Reshaping a minibinder against a DUF1573 domain-containing protein

The starting design is a helical minibinder of 63 residues that rests its second and third helices against a DUF1573 domain-containing protein from Flavobacteriales.

Target sequence: MRHPITLSLCLLMASSLNAQVPKPATTHGPLITFEKTEHDYGTIEQGADGACEFPFTNTGDEPLIISQFRTSCGCLVPSWDRDPVLPGKKGSVRLRYDTNRVGPINKSATVTSNSVDQPVLVLRIKGLVRPRPEEVASPAPTPSH

Starting binder sequence: QSLEELKRYNRENLERIQREKGISEEEVRRRFERLLGRSSGSPEDEREFERKFKIFLEWLLAQ

This is the structural model for those sequences.
């Protein structure tokens, strides 16, 4: 009487019991932690305000500096404060999309910093710009009688 | 604030760091260059450099 199934179950149980690798208790150096890495404009009208903001915190223990903030398209204008962000302090980076461009929005921007875990980080924007309805000239009044 | 006033402020804080923390000017500048250098693009203008340096020195003094 042999139970080869018991050996198979033990092997599967052992594999299932592998715990996640423990994360370090502390991480030394600057750490950039964004509240979000994607912004969804939804559906917006042509000419709408294309500004958006990506707030972050320096969750590390050394000063954080963003050395570069680049976009893949001239339609997307980046800006950021060049001052170091001290431990525990907040900062932000900002993008402005050219909403005169009708159609889908699917663009990215790259943040380069001295963060020890994410020295190169990609932010994304998405949405849809619909054409502004063209106003139809009112028809001339119909003459009476 | 003039660039000369900013530079004087930074020299004073650098002297304080050497006196109070025992860290030489060479070592302070090396640490600051490390903070800037890995991903630095174009050279920054002198005022921008000194403003970043001010923030770094104040942080070191607070340690």
């Amino acid at each position: 009487m042999r139970h080869p199934i018991t050996l198979s179950l033990c092997l599967l149980m052992a594999s299932s019991l592998n715990a996640q690798v423990p994360k370090p208790a502390t991480t030394h150096g600057p750490l950039i932690t964004f509240e979000k890495t994607e912004h969804d404009y939804g559906t917006i009208e042509q000419g709408a305000d294309g500004a958006c903001e990506f707030p972050f915190t320096n969750t590390g223990d050394e000063p954080l500096i963003i050395s570069q903030f680049r976009t893949s398209c001239g339609c997307l204008v980046p800006s950021w404060d060049r001052d170091p962000v001290l431990p525990g302090k907040k900062g932000s980076v900002r993008l402005r999309y050219d909403t005169n461009r009708v159609g889908p929005i699917n663009k990215s921007a790259t943040v380069t910093s001295n963060s020890v875990d994410q020295p190169v980080l990609v932010l994304r924007i998405k949405g849809l710009v619909r054409p502004r309805p063209e106003e139809v000239a009112s028809p001339a009044p119909t003459p009476s009688h | 604030q003039s660039l000369e006033e900013l530079k004087r402020y930074n020299r004073e804080n650098l002297e304080r760091i050497q006196r109070e923390k025992g860290i030489s000017e060479e070592e302070v500048r090396r640490r600051f260059e490390r903070l800037l250098g890995r991903s630095s693009g174009s050279p920054e203008d002198e005022r921008e450099f000194e403003r970043k340096f001010k923030i770094f020195l104040e942080w070191l003094l607070a340690q």

From helix 2, the binder's Leu35 lies against the target's Pro63 and Ile65, and Ser39 makes a backbone hydrogen bond with the target's Ser67. From helix 3, Glu48, Arg51, Lys52 and Ile55 line the target loop carrying Arg82, Asp83, Pro84 and Leu86. The binder's Trp59 sits among the target's Glu62, Pro63, Leu86 and Pro87.

Every structure and outcome here comes from a model's prediction of the interface, and none has been confirmed by experiment. Each trial makes replacements in the binder and is compared with the reference, the best design up to that point.

1. Q: Arg51 forms a salt bridge with the target's Asp83. What does Arg51→Tyr do? A: By the model, the variant is about as likely to bind, and the starting design stays the reference. Tyrosine rests against Asp83 without pairing charges. Other contacts rearrange, and a new salt bridge from the binder's Glu48 to the target's Arg82 may offset the loss.

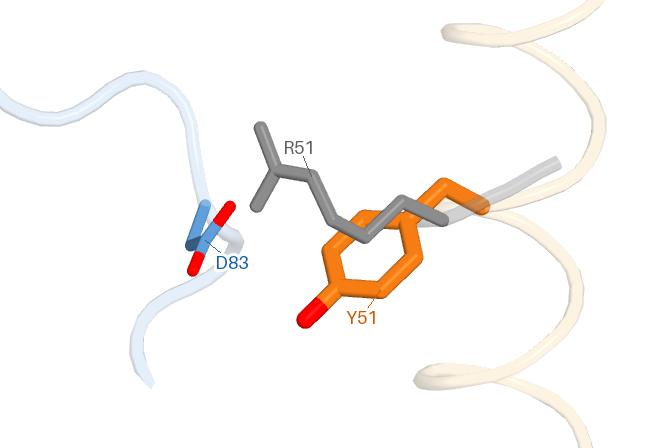
Arg51→Tyr beside Asp83, with the old side chain in gray, the new one in orange and the target's residues in blue. The close-ups each come from a single predicted structure, whose polar contacts are dashed; some don't hold up in repeat predictions, and the text doesn't count them.

2. Q: Lys52 lies against the target's Arg82 and Pro84. How does Lys52→Val fare? A: The model finds it far more likely to bind, and it becomes the reference. Val52 keeps the Pro84 contact, while the binder's Glu48 pairs with Arg82 and its Leu35 reaches the target's Pro30. A compact nonpolar side chain probably suits the proline ring and spares Arg82 a positively charged neighbor.

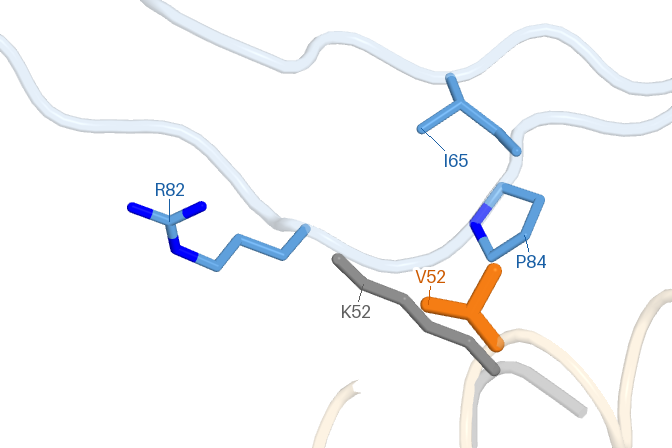
Lys52→Val with the target's Ile65, Arg82 and Pro84.

3. Q: Ile55 touches the target's Asp83, Pro84 and Leu86. What follows from Ile55→Val? A: Binding becomes less likely, by the model. Valine, shorter by one carbon, still meets Pro84 and Leu86 but misses Asp83, which suggests that isoleucine's reach is useful here.

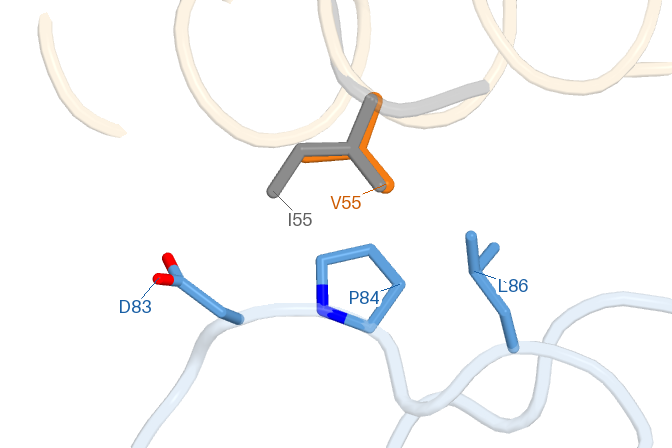
Ile55→Val with the target's Asp83, Pro84 and Leu86.

4. Q: Leu35 covers the target's surface around Pro63 and Ile65, while Arg51, Ile55 and Trp59 span its loop from Asp83 to Pro87. What about Leu35→Gln + Arg51→Asn + Ile55→Tyr + Trp59→Tyr? A: This variant is far less likely to bind, by the model, which cannot place it with confidence. Disturbing so much nonpolar packing along with a salt bridge is a plausible cause, but no single replacement can be blamed.

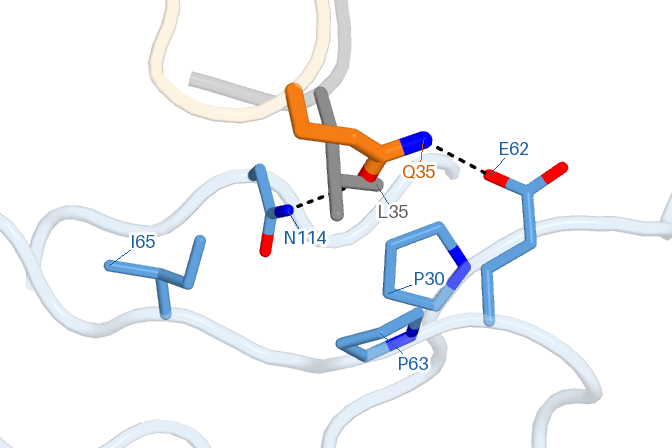
Leu35→Gln with the target's Pro30, Glu62, Pro63, Ile65 and Asn114.

5. Q: Arg38, in helix 2, has no lasting contact with the target. What is the effect of Arg38→Gly? A: The model rates binding as far less likely. Glycine makes no steady contact either, and the binder's Leu35 loses both the target's Pro30 and a backbone hydrogen bond to its Asn114. Glycine's flexibility may loosen the helix that positions Leu35.

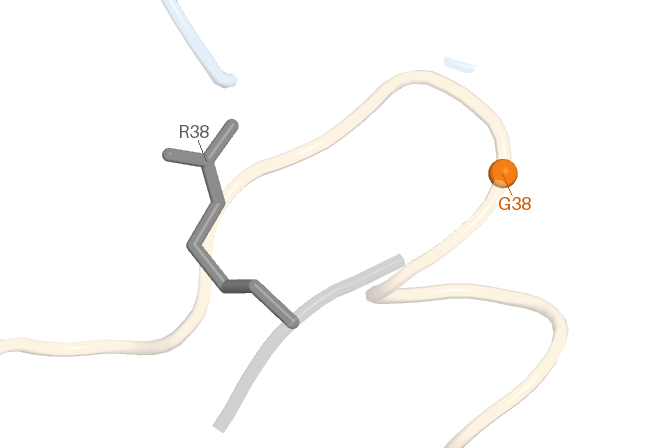
Arg38→Gly, with the old binder laid onto the new pose and no target residue near enough to draw.

6. Q: Trp59 nestles among the target's Glu62, Pro63, Leu86 and Pro87. What happens with Trp59→Leu? A: The design is far less likely to bind, by the model, and no reliable binding arrangement emerges. Prolines pack well against flat aromatic rings, and leucine probably cannot bridge the two target loops as tryptophan does.

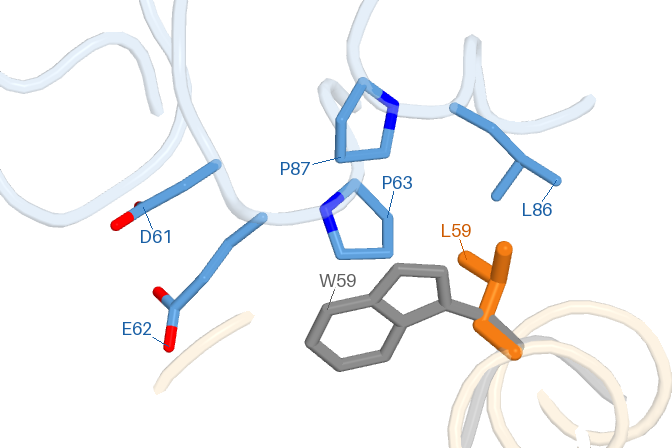
Trp59→Leu overlaid on the reference pose, with the target's Asp61, Glu62, Pro63, Leu86 and Pro87.

7. Q: Arg34 grazes the target's Glu62, Arg38 has no steady partner, Glu48 pairs with the target's Arg82, and Val52 meets its Pro84. How does Arg34→Tyr + Arg38→Met + Glu48→Gln + Val52→Ile compare? A: By the model, it is less likely to bind. Tyr34 has no stable contact, Met38 reaches the target's Asn114, Gln48 leans on Arg82, and Ile52 stays on Pro84. The binder's Glu44 takes over the salt bridge to Arg82, while Leu35 loses its hydrogen bond to Asn114. These mixed changes point to no single cause.

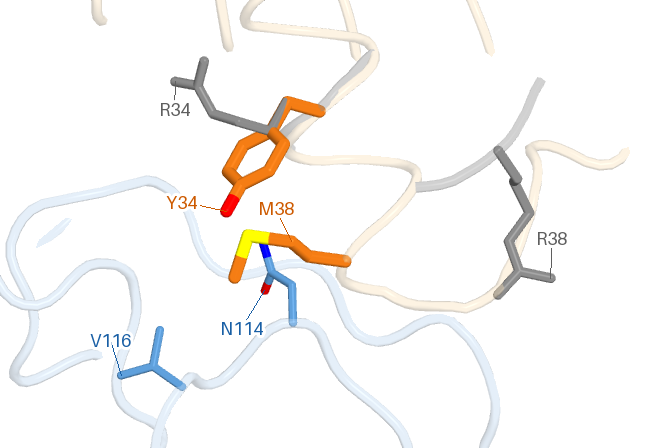
Arg38→Met and Arg34→Tyr near the target's Asn114 and Val116, with the old binder laid onto the new pose.

8. Q: Leu35 contacts the target's Pro30, Glu62, Pro63 and Ile65, and its backbone bonds to Asn114. What does Leu35→Met bring? A: The modelled likelihood of binding is about the same, so the reference stands. Methionine gives up Pro30 and Glu62 but keeps the rest, suggesting that nonpolar cover over Pro63 and Ile65 is the more useful part.

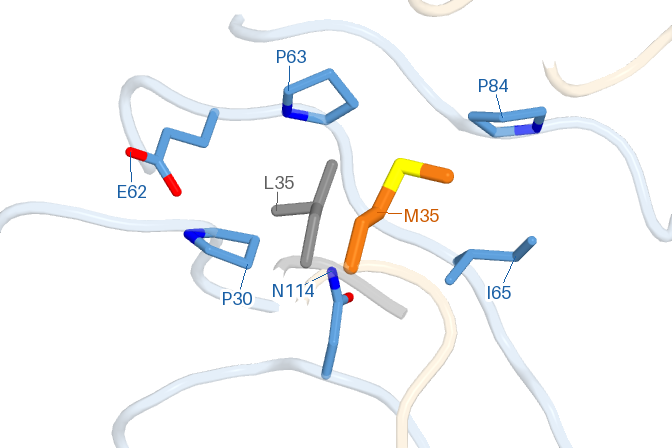
Leu35→Met with the target's Pro30, Glu62, Pro63, Ile65, Pro84 and Asn114.

9. Q: Arg51 both lies against the target's Asp83 and pairs with its charge. What comes of Arg51→Phe? A: The model judges the variant far less likely to bind. Phenylalanine touches Asp83 without a salt bridge, and the binder's Ile55 slips off that residue. Tyrosine had the same losses at no clear cost, so these contacts do not explain the gap. Its hydroxyl may suit the acidic neighbor better, though it was also tried in a different reference.

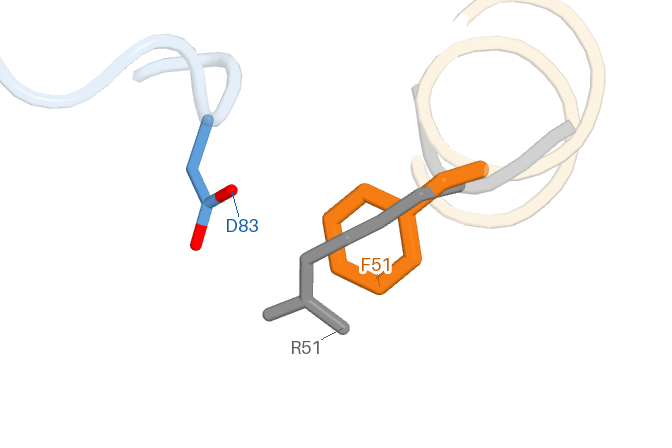
Arg51→Phe beside the target's Asp83.

10. Q: Arg34 only brushes the target's Glu62. How does Arg34→Leu turn out? A: It leaves the design less likely to bind, by the model. Leucine finds no steady partner. Even a loosely placed positive charge may help near this acidic residue.

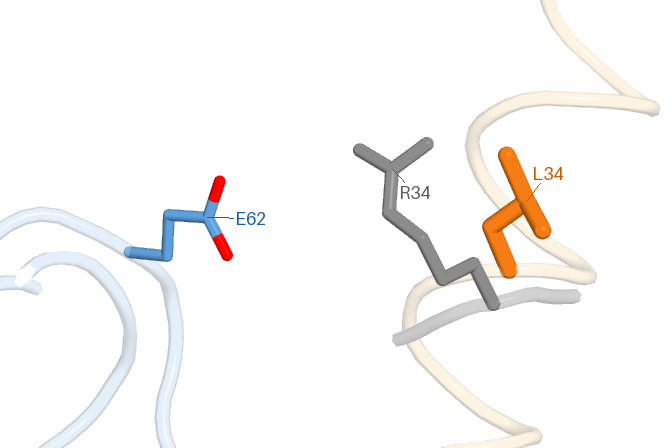
Arg34→Leu near the target's Glu62.

11. Q: Trp59 spans the target's Glu62 and Pro63 on one loop and Leu86 and Pro87 on another. What does Trp59→Met do? A: Binding is far less likely, by the model, and the binder's placement becomes uncertain. With leucine giving the same result, the site appears to need tryptophan's broad surface as well as its nonpolar character.

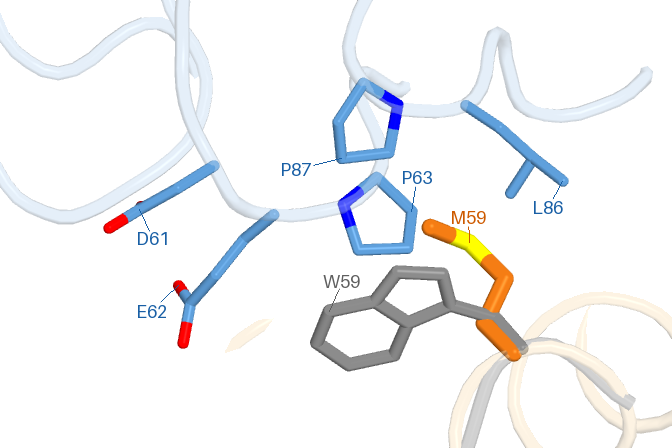
Trp59→Met overlaid on the reference pose, with the target's Asp61, Glu62, Pro63, Leu86 and Pro87.

12. Q: Glu48 makes a salt bridge with the target's Arg82. What is the result of Glu48→Gln alone? A: The model finds it about as likely to bind, and the reference is unchanged. Glutamine, similar in size but neutral, still lies against Arg82, so this particular charge pair seems dispensable.

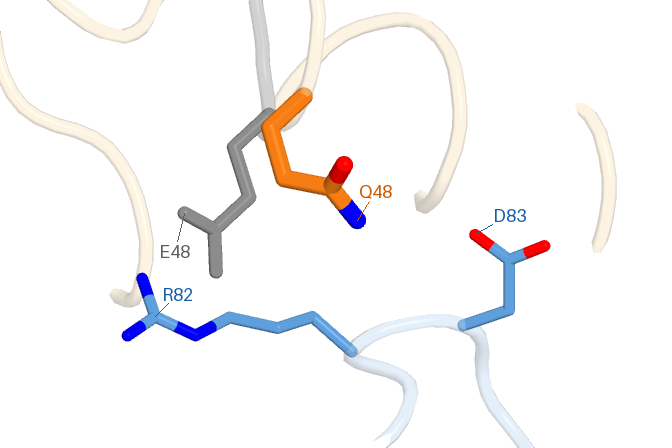
Glu48→Gln with the target's Arg82 and Asp83.

13. Q: Leu35 and Trp59 flank the target's Pro63, Leu36 skims its Ile65, and Glu48 pairs with its Arg82. What about Leu35→Ile + Leu36→Glu + Glu48→Ser + Trp59→Ala? A: By the model, this design is far less likely to bind, and it settles into no trustworthy position. Losing the tryptophan could be enough, given the single replacements there, so little can be learned about the other changes.

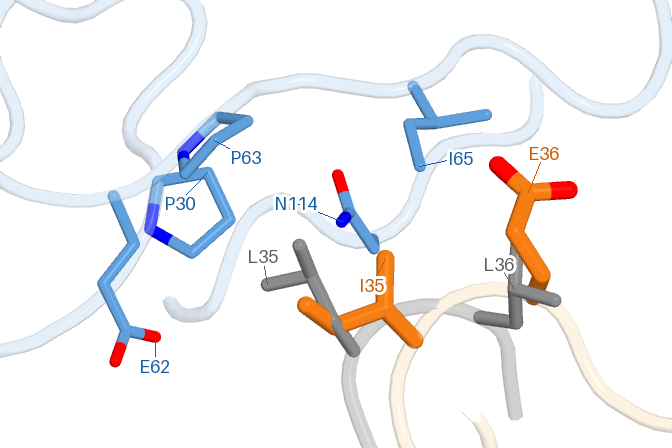
Leu35→Ile and Leu36→Glu overlaid on the reference pose, with the target's Pro30, Glu62, Pro63, Ile65 and Asn114.

14. Q: Gly41, in the loop between helices 2 and 3, makes no steady contact with the target. What follows from Gly41→Phe? A: The variant is more likely to bind, by the model, and becomes the reference. The new ring lies against the target's Ile65, Ser67 and Arg82, probably filling space that glycine left open. The binder's Ser42 gains a backbone hydrogen bond to Arg82, Glu44 also rests on Arg82, and Ser39 reaches the target's Ser113. Leu35 gives up Pro30 and its bond to Asn114.

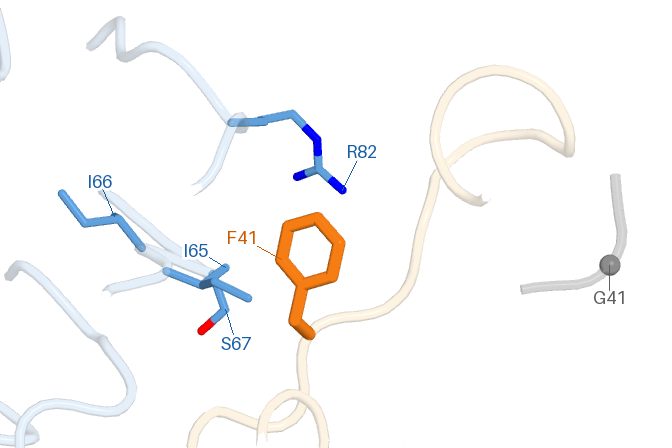
Gly41→Phe with the target's Ile65, Ile66, Ser67 and Arg82, the old binder laid onto the new pose.

15. Q: In this reference, Leu35 touches the target's Pro63, Arg38 pairs with its Glu62 and meets Asn114, and Glu44 and Glu48 both pair with its Arg82. How does Leu35→Ala + Arg38→Tyr + Glu44→Gln + Glu48→Tyr fare? A: The model makes it less likely to bind. The binder shifts, and its Ser39 loses the target's Ser67, Ser113 and Asn114. Tyr38 and Gln44 have no steady partners, Tyr48 rests on Arg82, and Ala35 makes only a backbone hydrogen bond to Asn114. Removing these salt bridges together may be costly, but that cannot be separated from shrinking Leu35.

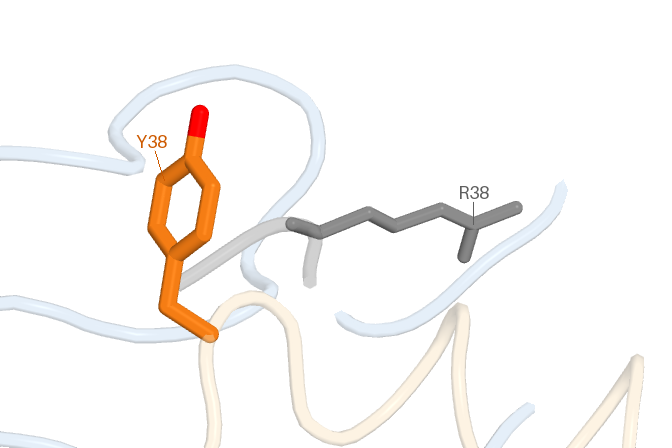
Arg38→Tyr, with the old binder laid onto the new pose and no target residue within drawing range.

16. Q: Ser39 makes a backbone hydrogen bond with the target's Ser67 and touches Ser113 and Asn114, while Ser42 makes one with Arg82. Pro43 and Phe56 graze the target's Arg82 and Pro63, respectively. What does Ser39→Ala + Ser42→Val + Pro43→Ala + Phe56→Tyr do? A: Binding is more likely, by the model, and all four replacements enter the reference. The contacts stay the same, as backbone bonds can when side chains change, so they do not explain the gain. The binder may hold its bound shape better, but no one replacement can take the credit.

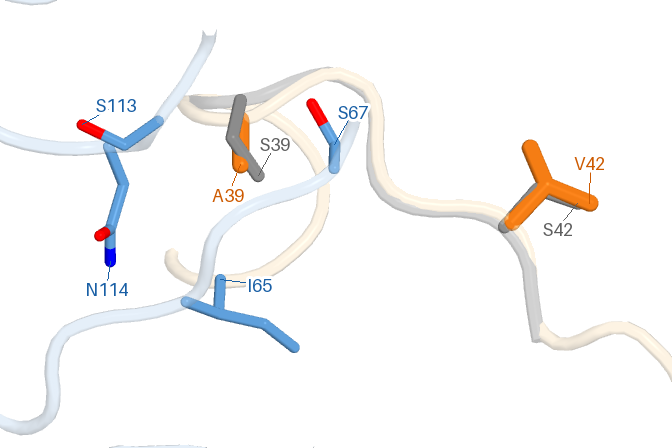
Ser39→Ala and Ser42→Val with the target's Ile65, Ser67, Ser113 and Asn114.

17. Q: Leu36 makes a glancing contact with the target's Ile65. What happens with Leu36→Ile? A: By the model, binding is about equally likely, and the reference stays. Ile36 has no steady contact, while neighboring Leu35 regains the target's Glu62 and Asn114. Position 36 seems peripheral enough to accept a similar side chain.

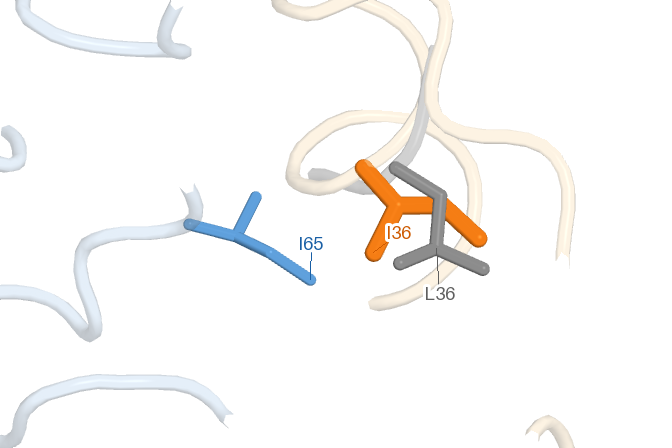
Leu36→Ile near the target's Ile65.

18. Q: Val42 makes a backbone hydrogen bond with the target's Arg82. What comes of Val42→Leu? A: The design is far less likely to bind, by the model. That bond disappears, the binder's Ala39 loses its bond to the target's Ser67, and Phe41 leaves the target's Ile65. New contacts from the binder's Arg34 and Leu35 do not make up for this. Since serine and valine both keep the Arg82 bond, the longer leucine may push the loop out of position.

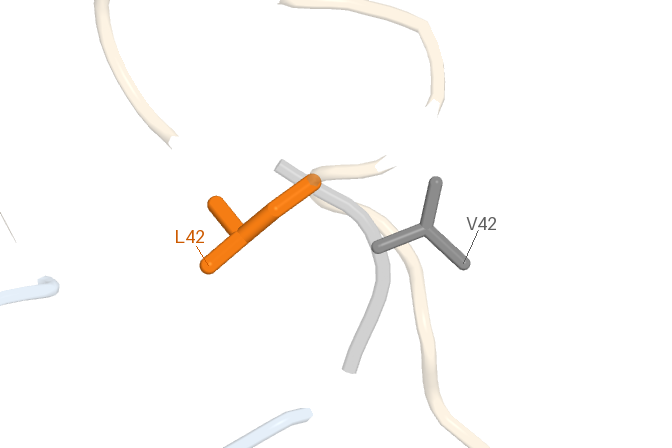
Val42→Leu, with no target residue near enough to draw.

The best design overall comes from trial 16 and carries Ser39→Ala + Gly41→Phe + Ser42→Val + Pro43→Ala + Lys52→Val + Phe56→Tyr. By the model, it is far more likely to bind than the starting design, and its interface is predicted with confidence.

Final binder sequence: QSLEELKRYNRENLERIQREKGISEEEVRRRFERLLGRASFVAEDEREFERVFKIYLEWLLAQ

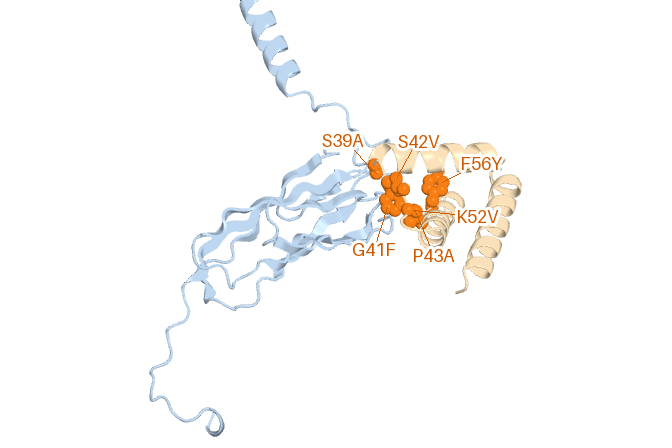
The whole final complex, with the target in pale blue, the binder in pale orange and the side chains that differ from the start as orange spheres.

For this target, the predictions favor nonpolar cover over its proline-rich loops. On the binder, that means tryptophan at 59 between the target's Pro63 and Pro87, isoleucine at 55 along Asp83, Pro84 and Leu86, a compact valine at 52 on Pro84, and leucine or methionine at 35 on Pro63. They also favor phenylalanine at 41 against the target's Ile65, Ser67 and Arg82, flanked by small residues at 39 and 42 that preserve the backbone hydrogen bonds to Ser67 and Arg82.

Around this core, the predictions favor arginines at binder positions 34 and 38 near the target's Glu62, and at 51 facing Asp83. Glutamates at 44 and 48 complement the target's Arg82, although the charge at 48 can be spared on its own. They argue against shrinking Trp59 or Ile55, and against lysine at 52, glycine at 38, phenylalanine at 51 and leucine at 34 or 42.